Tuning a helical minibinder against a TlpA family reductase

A tryptophan just ahead of the CGPC active-site motif is the landmark of this site on the target, a TlpA family protein disulfide reductase from Bacillaceae. The starting binder had 78 residues.

Target: MFIIDVTILKDKGIMPISFGVEKYEKIENVDDLNMGLEVGELAPEIDLLDMEGNTQKLSELRGKKVLLNFWASWCGPCEIEMPHMEKLYQKYKDEGFAVFAVNMSQSERNDDDAEKFVKRHELTFPIPMDRDGVVSRDYDVVGYPTSYFIDSDGVIRHIVLGTLDEEYLENQILKLP

Starting binder: MSRRERLRERFRRIREENPDFYRVLRVAIRLRVEESGEDLESFHRERYRERLVEFFGFSEEFADFMVEEVFREVLEEQ

Predicted structure:
Amino acid sequence: MFIIDVTILKDKGIMPISFGVEKYEKIENVDDLNMGLEVGELAPEIDLLDMEGNTQKLSELRGKKVLLNFWASWCGPCEIEMPHMEKLYQKYKDEGFAVFAVNMSQSERNDDDAEKFVKRHELTFPIPMDRDGVVSRDYDVVGYPTSYFIDSDGVIRHIVLGTLDEEYLENQILKLP
Amino acid sequence: MSRRERLRERFRRIREENPDFYRVLRVAIRLRVEESGEDLESFHRERYRERLVEFFGFSEEFADFMVEEVFREVLEEQ
């Protein structure tokens, strides 16, 4: 697994930061959970337009396991993981797996950079566009890529900062209830 | 070198060796300053400190230093 490489933090040593349990049991009393950004909380709503102008709401993915991913086109580690995400999306999309890949539009250098990126990598999962920076603020996004693994009830089960390798990603998909 | 000078040098190295980290942090703080203005200064800075500690494993002191430096830079450009 590759977490964001921050060699400039060598005094501290950078460990992969990974939240959640390796085996995920279903949570029964979901209605009693707090909404928030921690493992075990209900993920806050995201309501954005994608590149084609279609509405994309995180709440409409209830019933599916969700990879929520925050990325930008200039982000090298984001680019490294996108083929893995696309491959596994294609493999599991008909088995209740969704990718919700939010573009950090306020961080993009040029207006069409995200579109060029999506075309270059032939990405087929939805790309909601955070044009106004609301989602970036609501999720306190301070690093790319940041990934939230969300179960079928909308509960955050795992959070990863940094690049997802294919084996790790597939394992997390299979563990999510 | 004083403690503050060591923190400044460490942050300078981060900006040189991982400019993408600095870019992301600066965008996040800029968006908050643009939304909240003066009300941003105390409680939003604490939130970003907490995220830097939690996600990157920085010390609270260094996280505070970085947030304050970027906050100052963003305000000076307003």

All structures and binding effects here were computed, and none has been tested experimentally.

In the starting model, binder helix 2 ran from target W74 past Q106 and S107 to R137. Helix 3 covered target D140 and V142 and reached the strand residues I159 and L161. Each design was made from, and compared with, the best so far, called the parent. Substitutions always refer to the binder.

1. As a result of R30H+E54I, predicted affinity fell, and the parent stayed. R30 in helix 2 had only grazed target Q106, while E54 in helix 3 lay against target F19 and near the like charge of target E38. Isoleucine might have suited that spot, but the pair gave no reliable pose, and neither substitution could be blamed individually.

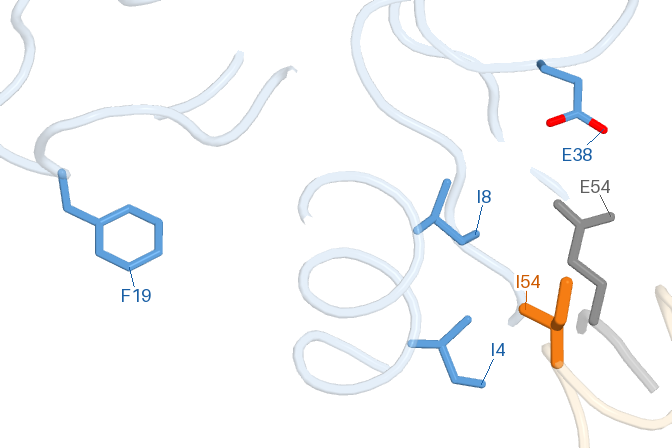
E54I near target I4, I8, F19 and E38, with the old side chain gray, the new one orange and target residues blue. Only one of the repeated predictions is pictured each time, with dashes for its possible hydrogen bonds; the text goes by what most predictions agree on, which may be fewer bonds.

2. Binding was modelled for I14Y, which helped greatly and became the parent. Neither isoleucine nor tyrosine at this helix 1 position made steady contact with the target, but the pose shifted. The larger aromatic ring may have changed how the binder's helices sat together, although the contacts did not establish a cause.

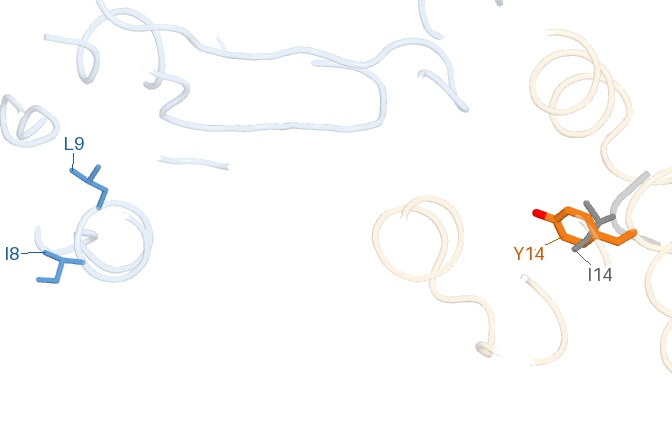
I14Y with target I8 and L9.

3. Next came N18D, which diminished predicted binding and was dropped. This loop position had no lasting target contact either way. Elsewhere, binder D20 gained a salt bridge to target R109 and binder F56 reached target V142. However, binder V27 left target S107, binder L31 left target R137, and binder R51 lost its hydrogen bond to the target Y139 backbone. The added charge may have unsettled the binder's seating indirectly.

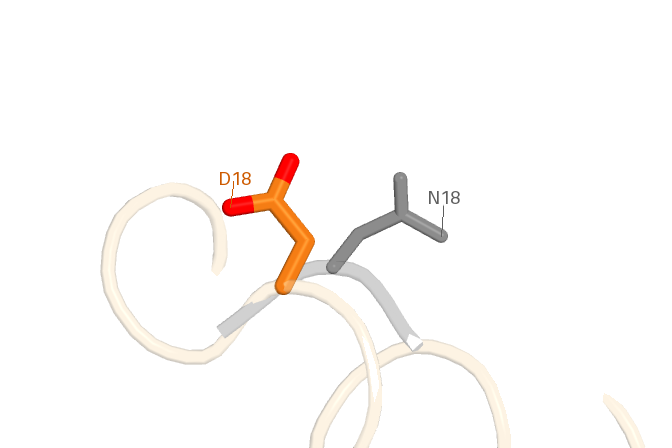
N18D, with no target residue close enough to draw.

4. F56Y likely disfavored complex formation, so the parent was kept. The helix 3 phenylalanine had rested on target L161, whereas tyrosine hydrogen-bonded to the target V142 backbone. Binder F55 traded target I159 for G143, and binder R23 and R51 lost backbone hydrogen bonds to target S107 and Y139. Accommodating the hydroxyl seemed to cost more than it returned.

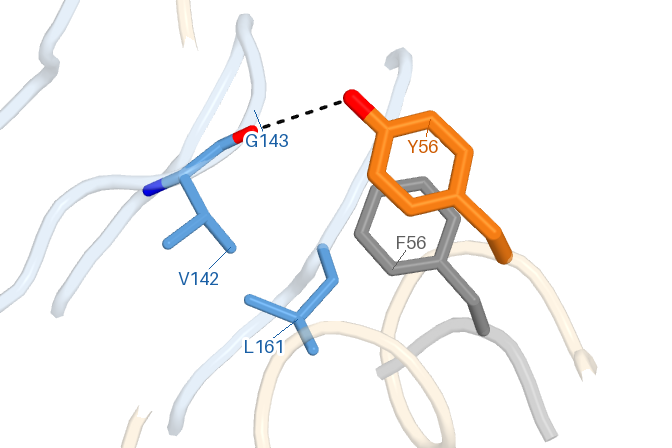
F56Y with target V142, G143 and L161.

5. With A28S+R51I, predicted binding suffered badly, and the pair was discarded. A28 in helix 2 had just brushed target V141. R51 in helix 3 had lain across target D140 and V142, hydrogen-bonding to the Y139 backbone and to Y148. Isoleucine cannot make those side-chain bonds, a plausible reason why no dependable pose emerged, though A28S may have contributed.

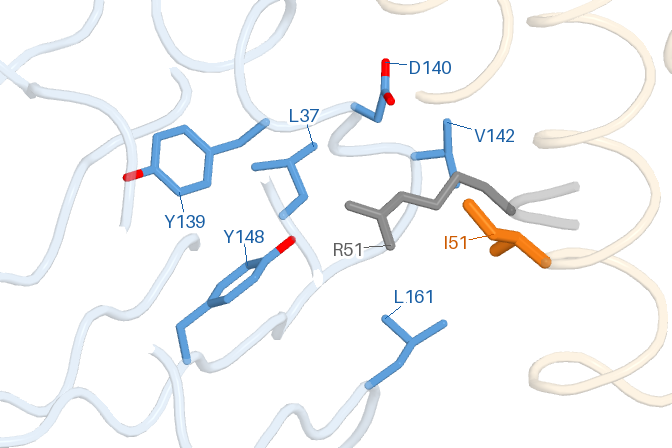
R51I with target L37, Y139, D140, V142, Y148 and L161.

6. R47N brought a large loss of computed affinity and was not kept. The helix 3 arginine had formed a salt bridge with target D140. Asparagine still hydrogen-bonded to that aspartate, but binder R51 stopped packing against it. A short neutral amide was apparently a poor replacement for a long, positively charged partner.

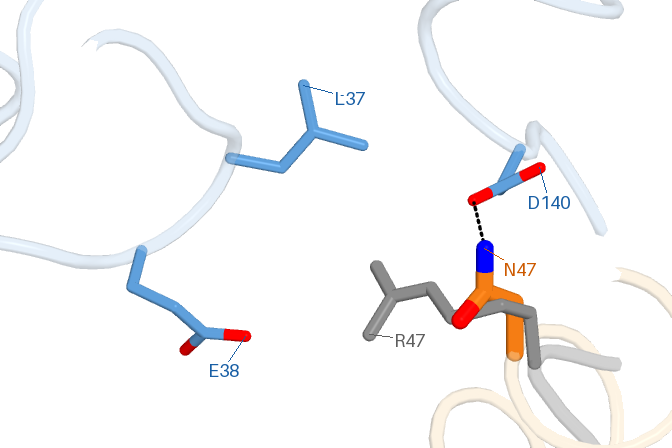
R47N with target L37, E38 and D140.

7. A28L+Y48Q was evaluated and hurt predicted binding severely, leaving the parent in place. Leucine added bulk where alanine had skimmed target V141, and glutamine removed the helix 3 ring that covered target V142. The complex could not be placed with confidence. Crowding, lost hydrophobic cover or both could have been responsible.

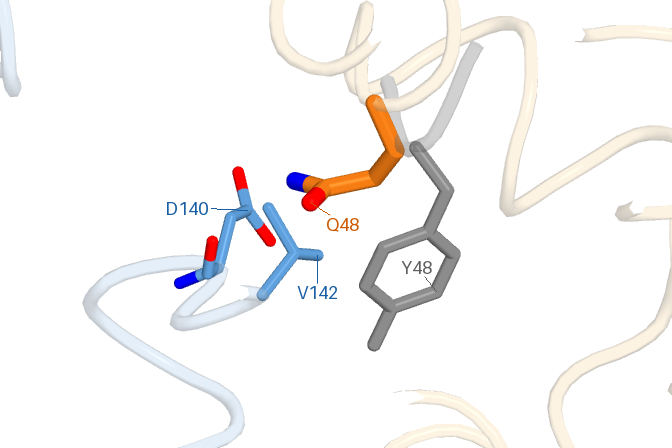
Y48Q with target D140 and V142, the variant laid onto the earlier design's pose.

8. V27L left predicted binding essentially unaffected, and valine was retained. Both side chains sat against target Q106 and S107 from helix 2, so there seemed to be room for an extra carbon but no reward for it. Binder R23 lost its packing on target R109, and binder L52 on target V142, at no evident net cost.

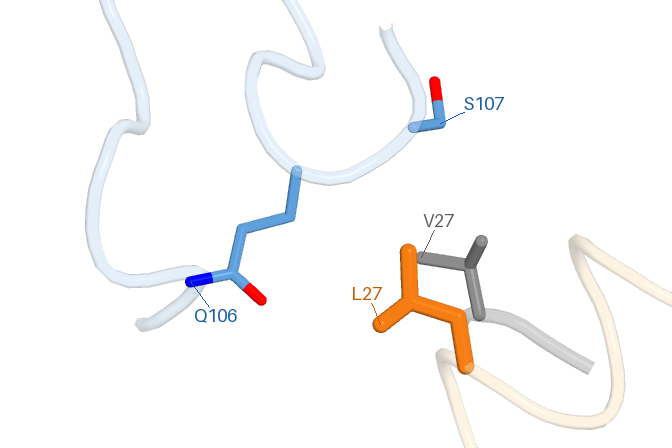
V27L with target Q106 and S107.

9. Y48A likely disfavored complex formation strongly and was rejected. Cutting the tyrosine back to a methyl group took its ring off target V142, and the model found no convincing pose. Unlike design 7, this isolated position 48, suggesting that the ring mattered for covering the valine, supporting the binder's fold, or both.

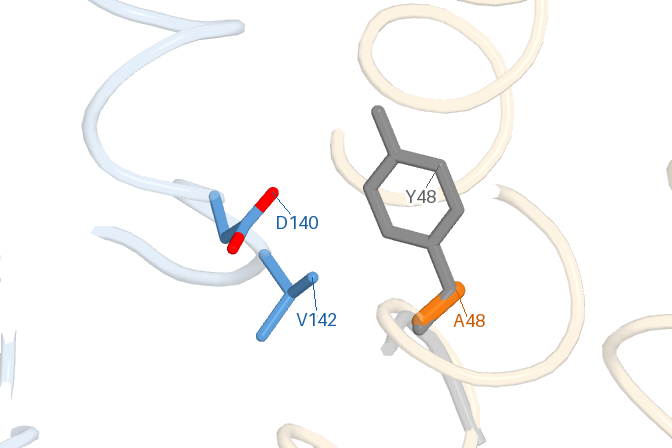
Y48A with target D140 and V142.

10. With S59E, predicted binding improved, and this became the parent. The position lay in the loop after helix 3, where neither serine nor glutamate held a target contact. An effect on loop conformation or overall charge was possible, but the contacts offered no explanation.

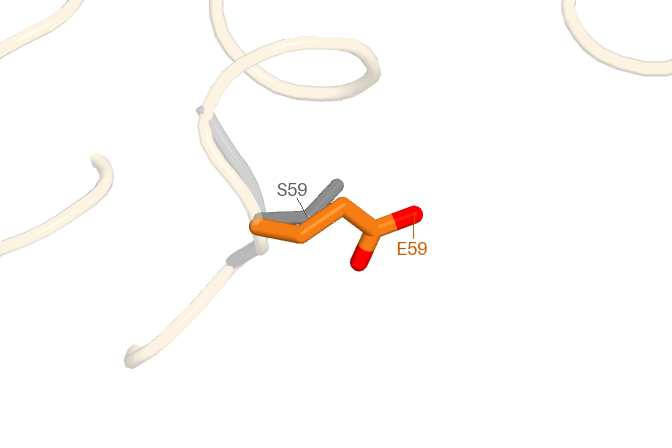
S59E, with the old binder laid onto the new pose and no target residue near enough to draw.

11. As a result of A28E+L31I, expected affinity dropped sharply, and neither was carried forward. L31 in helix 2 had nestled against target Q106, G133 and R137, and isoleucine changed that shape by branching nearer the backbone. Glutamate put a charge beside hydrophobic target V141. Either could have explained the lack of a trustworthy pose.

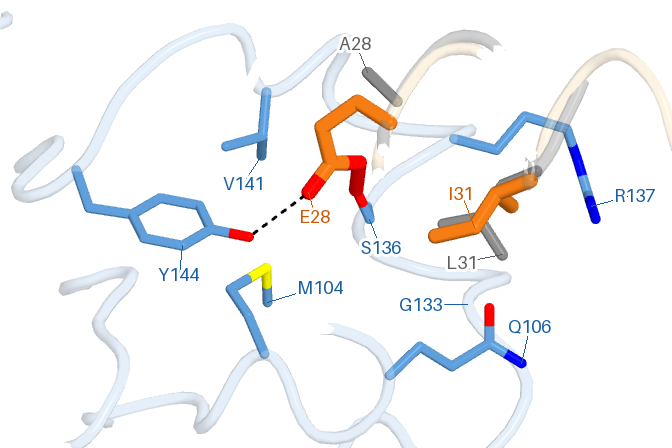
A28E+L31I with target M104, Q106, G133, S136, R137, V141 and Y144.

12. Binding was modelled for R23K+E54Q, which helped and gave the next parent. In helix 2, lysine kept the arginine's contact with target W74 and no longer pressed on target R109, though the like charges remained close. In helix 3, glutamine removed a negative charge near target E38 and lightly touched E38 and I159. Both changes plausibly eased repulsion, but their shares could not be separated.

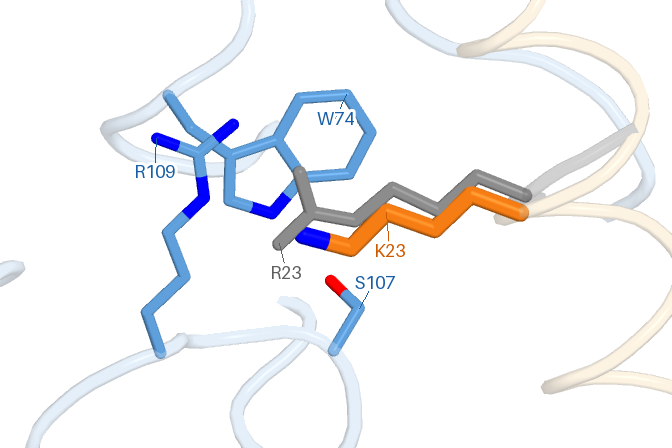
R23K with target W74, S107 and R109.

13. K23R+F56Y greatly diminished predicted binding, and the parent stood. Arginine again pressed on target R109 while touching W74, and it hydrogen-bonded to the target S107 backbone. Tyrosine touched target V142 as well as L161. These added contacts did not help, and this design alone could not show which substitution was costly.

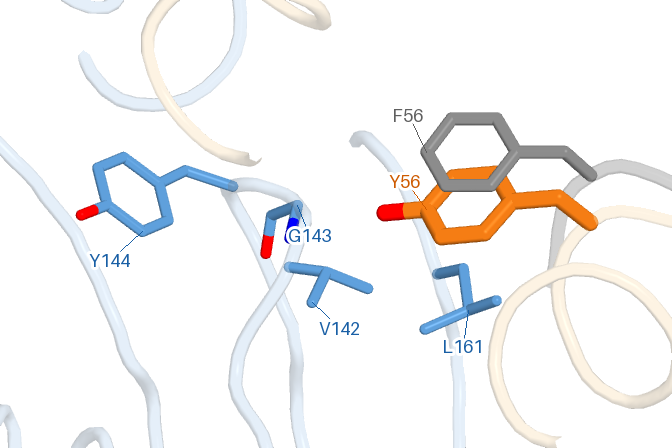
F56Y with target V142, G143, Y144 and L161.

14. F56Y by itself likely disfavored complex formation heavily, and was set aside. Tyrosine lay on target V142 and L161 and hydrogen-bonded to the G143 backbone, but binder R51 came away from target L37 and V142. As in design 4, a new bond at 56 coincided with losses at R51. This substitution could have accounted for design 13 without K23R.

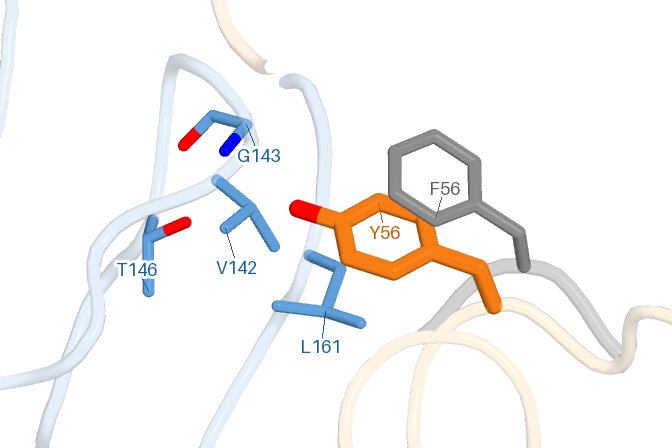
F56Y with target V142, G143, T146 and L161.

15. With Q54H, predicted binding suffered greatly, so glutamine stayed. Histidine lost the light contacts with target E38 and I159. One helical turn away, binder R51 lost its packing on target L37 and V142 and its bond to the Y139 backbone. The stiffer ring may have disturbed that arginine, which would have made position 54 more important than its own contacts implied.

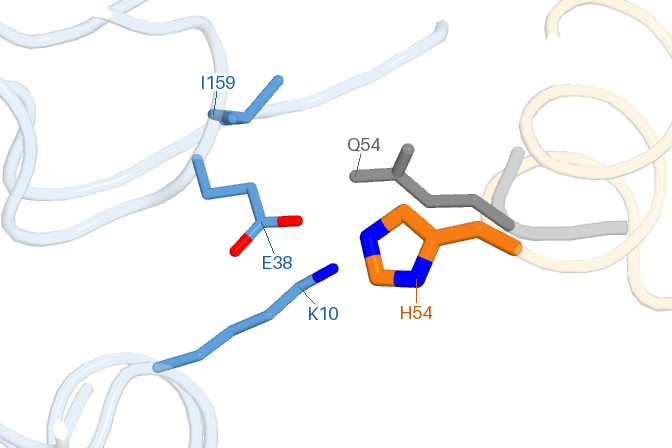
Q54H with target K10, E38 and I159.

16. E50R+F56Y cost a great deal of computed affinity and was not adopted. Position 50 in helix 3 made no steady target contact with either charge. Tyrosine packed on target V142, G143 and L161 and hydrogen-bonded to T146 and the G143 backbone. Binder K23 gained a bond to the target S107 backbone, but binder R30 lost one to the Q106 backbone, and binder R51 left target L37. With F56Y already harmful alone, the effect of E50R remained unknown.

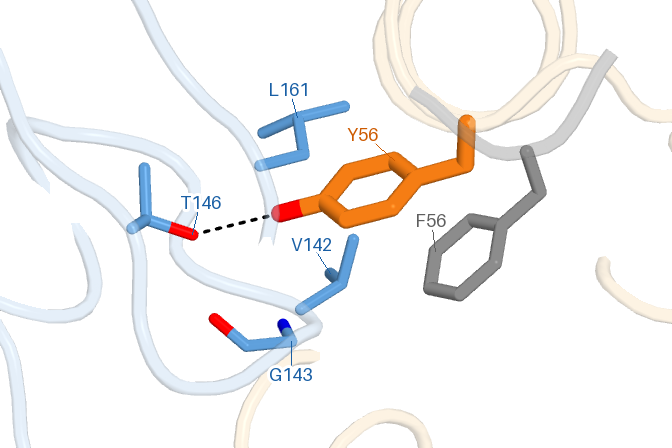
F56Y with target V142, G143, T146 and L161.

17. F56V was evaluated and hurt predicted binding badly, so phenylalanine remained. Valine scarcely reached target L161, and binder L31 lost contact with target G133. Together with the tyrosine designs, this suggested that the spot needed a side chain both large and nonpolar.

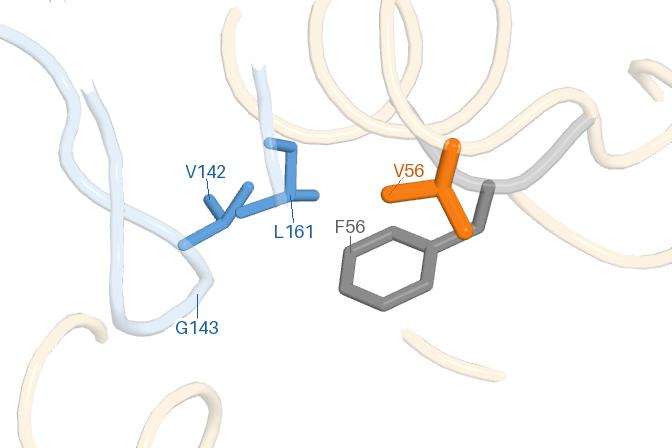
F56V with target V142, G143 and L161.

18. N18D+K23R markedly diminished predicted binding and was dropped. The loop aspartate again had no stable target contact. Arginine kept target W74 and regained the S107 backbone bond and packing against target R109, while binder F56 picked up target V142. Repulsion from R109 may have contributed, but N18D had been unfavorable alone, so the loss could not be pinned on K23R.

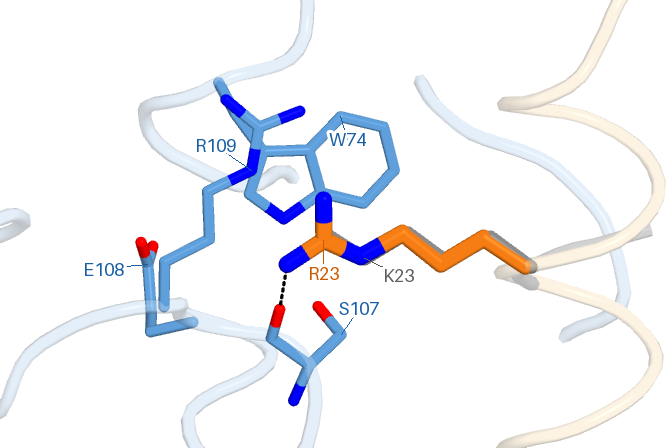
K23R with target W74, S107, E108 and R109.

The best design overall was design 12, carrying I14Y+R23K+E54Q+S59E. It was predicted to bind far better than the starting binder, with a confidently modelled interface.

Final binder: MSRRERLRERFRRYREENPDFYKVLRVAIRLRVEESGEDLESFHRERYRERLVQFFGFEEEFADFMVEEVFREVLEEQ

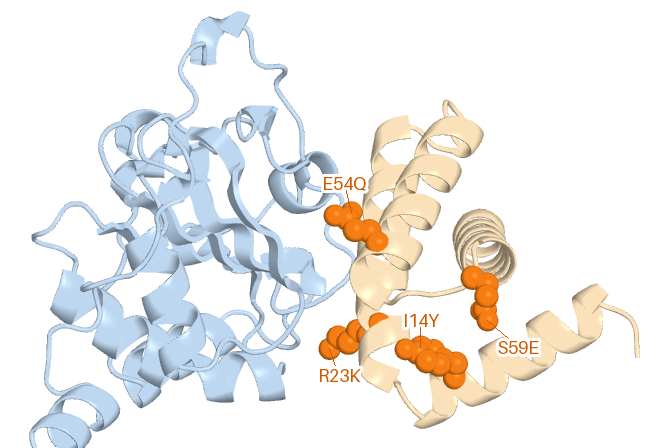
The final complex, with the target pale blue, the binder pale orange and side chains that differ from the start as orange spheres.

For this target, the predictions favor hydrophobic cover over V142, I159 and L161, flanked by positive charge at D140. On binder helix 3, that means arginine at 47 for the salt bridge, tyrosine at 48 over target V142, and phenylalanine at 56 on target L161. Binder L52 and F55 complete the cover, though neither was varied. Binder R51 appears central, bonding to target Y148 and the Y139 and D140 backbone, and several weaker designs disturbed it.

On helix 2, the final model places binder D20, K23 and V24 around target W74, with R30 and L31 at target Q106, E35 paired with target R137, and R32 with target D140. Valine or leucine suits position 27. The predictions favor lysine at 23 together with glutamine at 54, and, for reasons the contacts leave open, tyrosine at 14 and glutamate at 59.

They argue against asparagine at 47, alanine at 48, histidine at 54, aspartate at 18, and tyrosine or valine at 56. Alanine is the cautious choice at 28, although it was only ever replaced alongside another substitution. Above all, they favor preserving the existing packing and the R51 network over adding a hydrogen bond that disrupts them.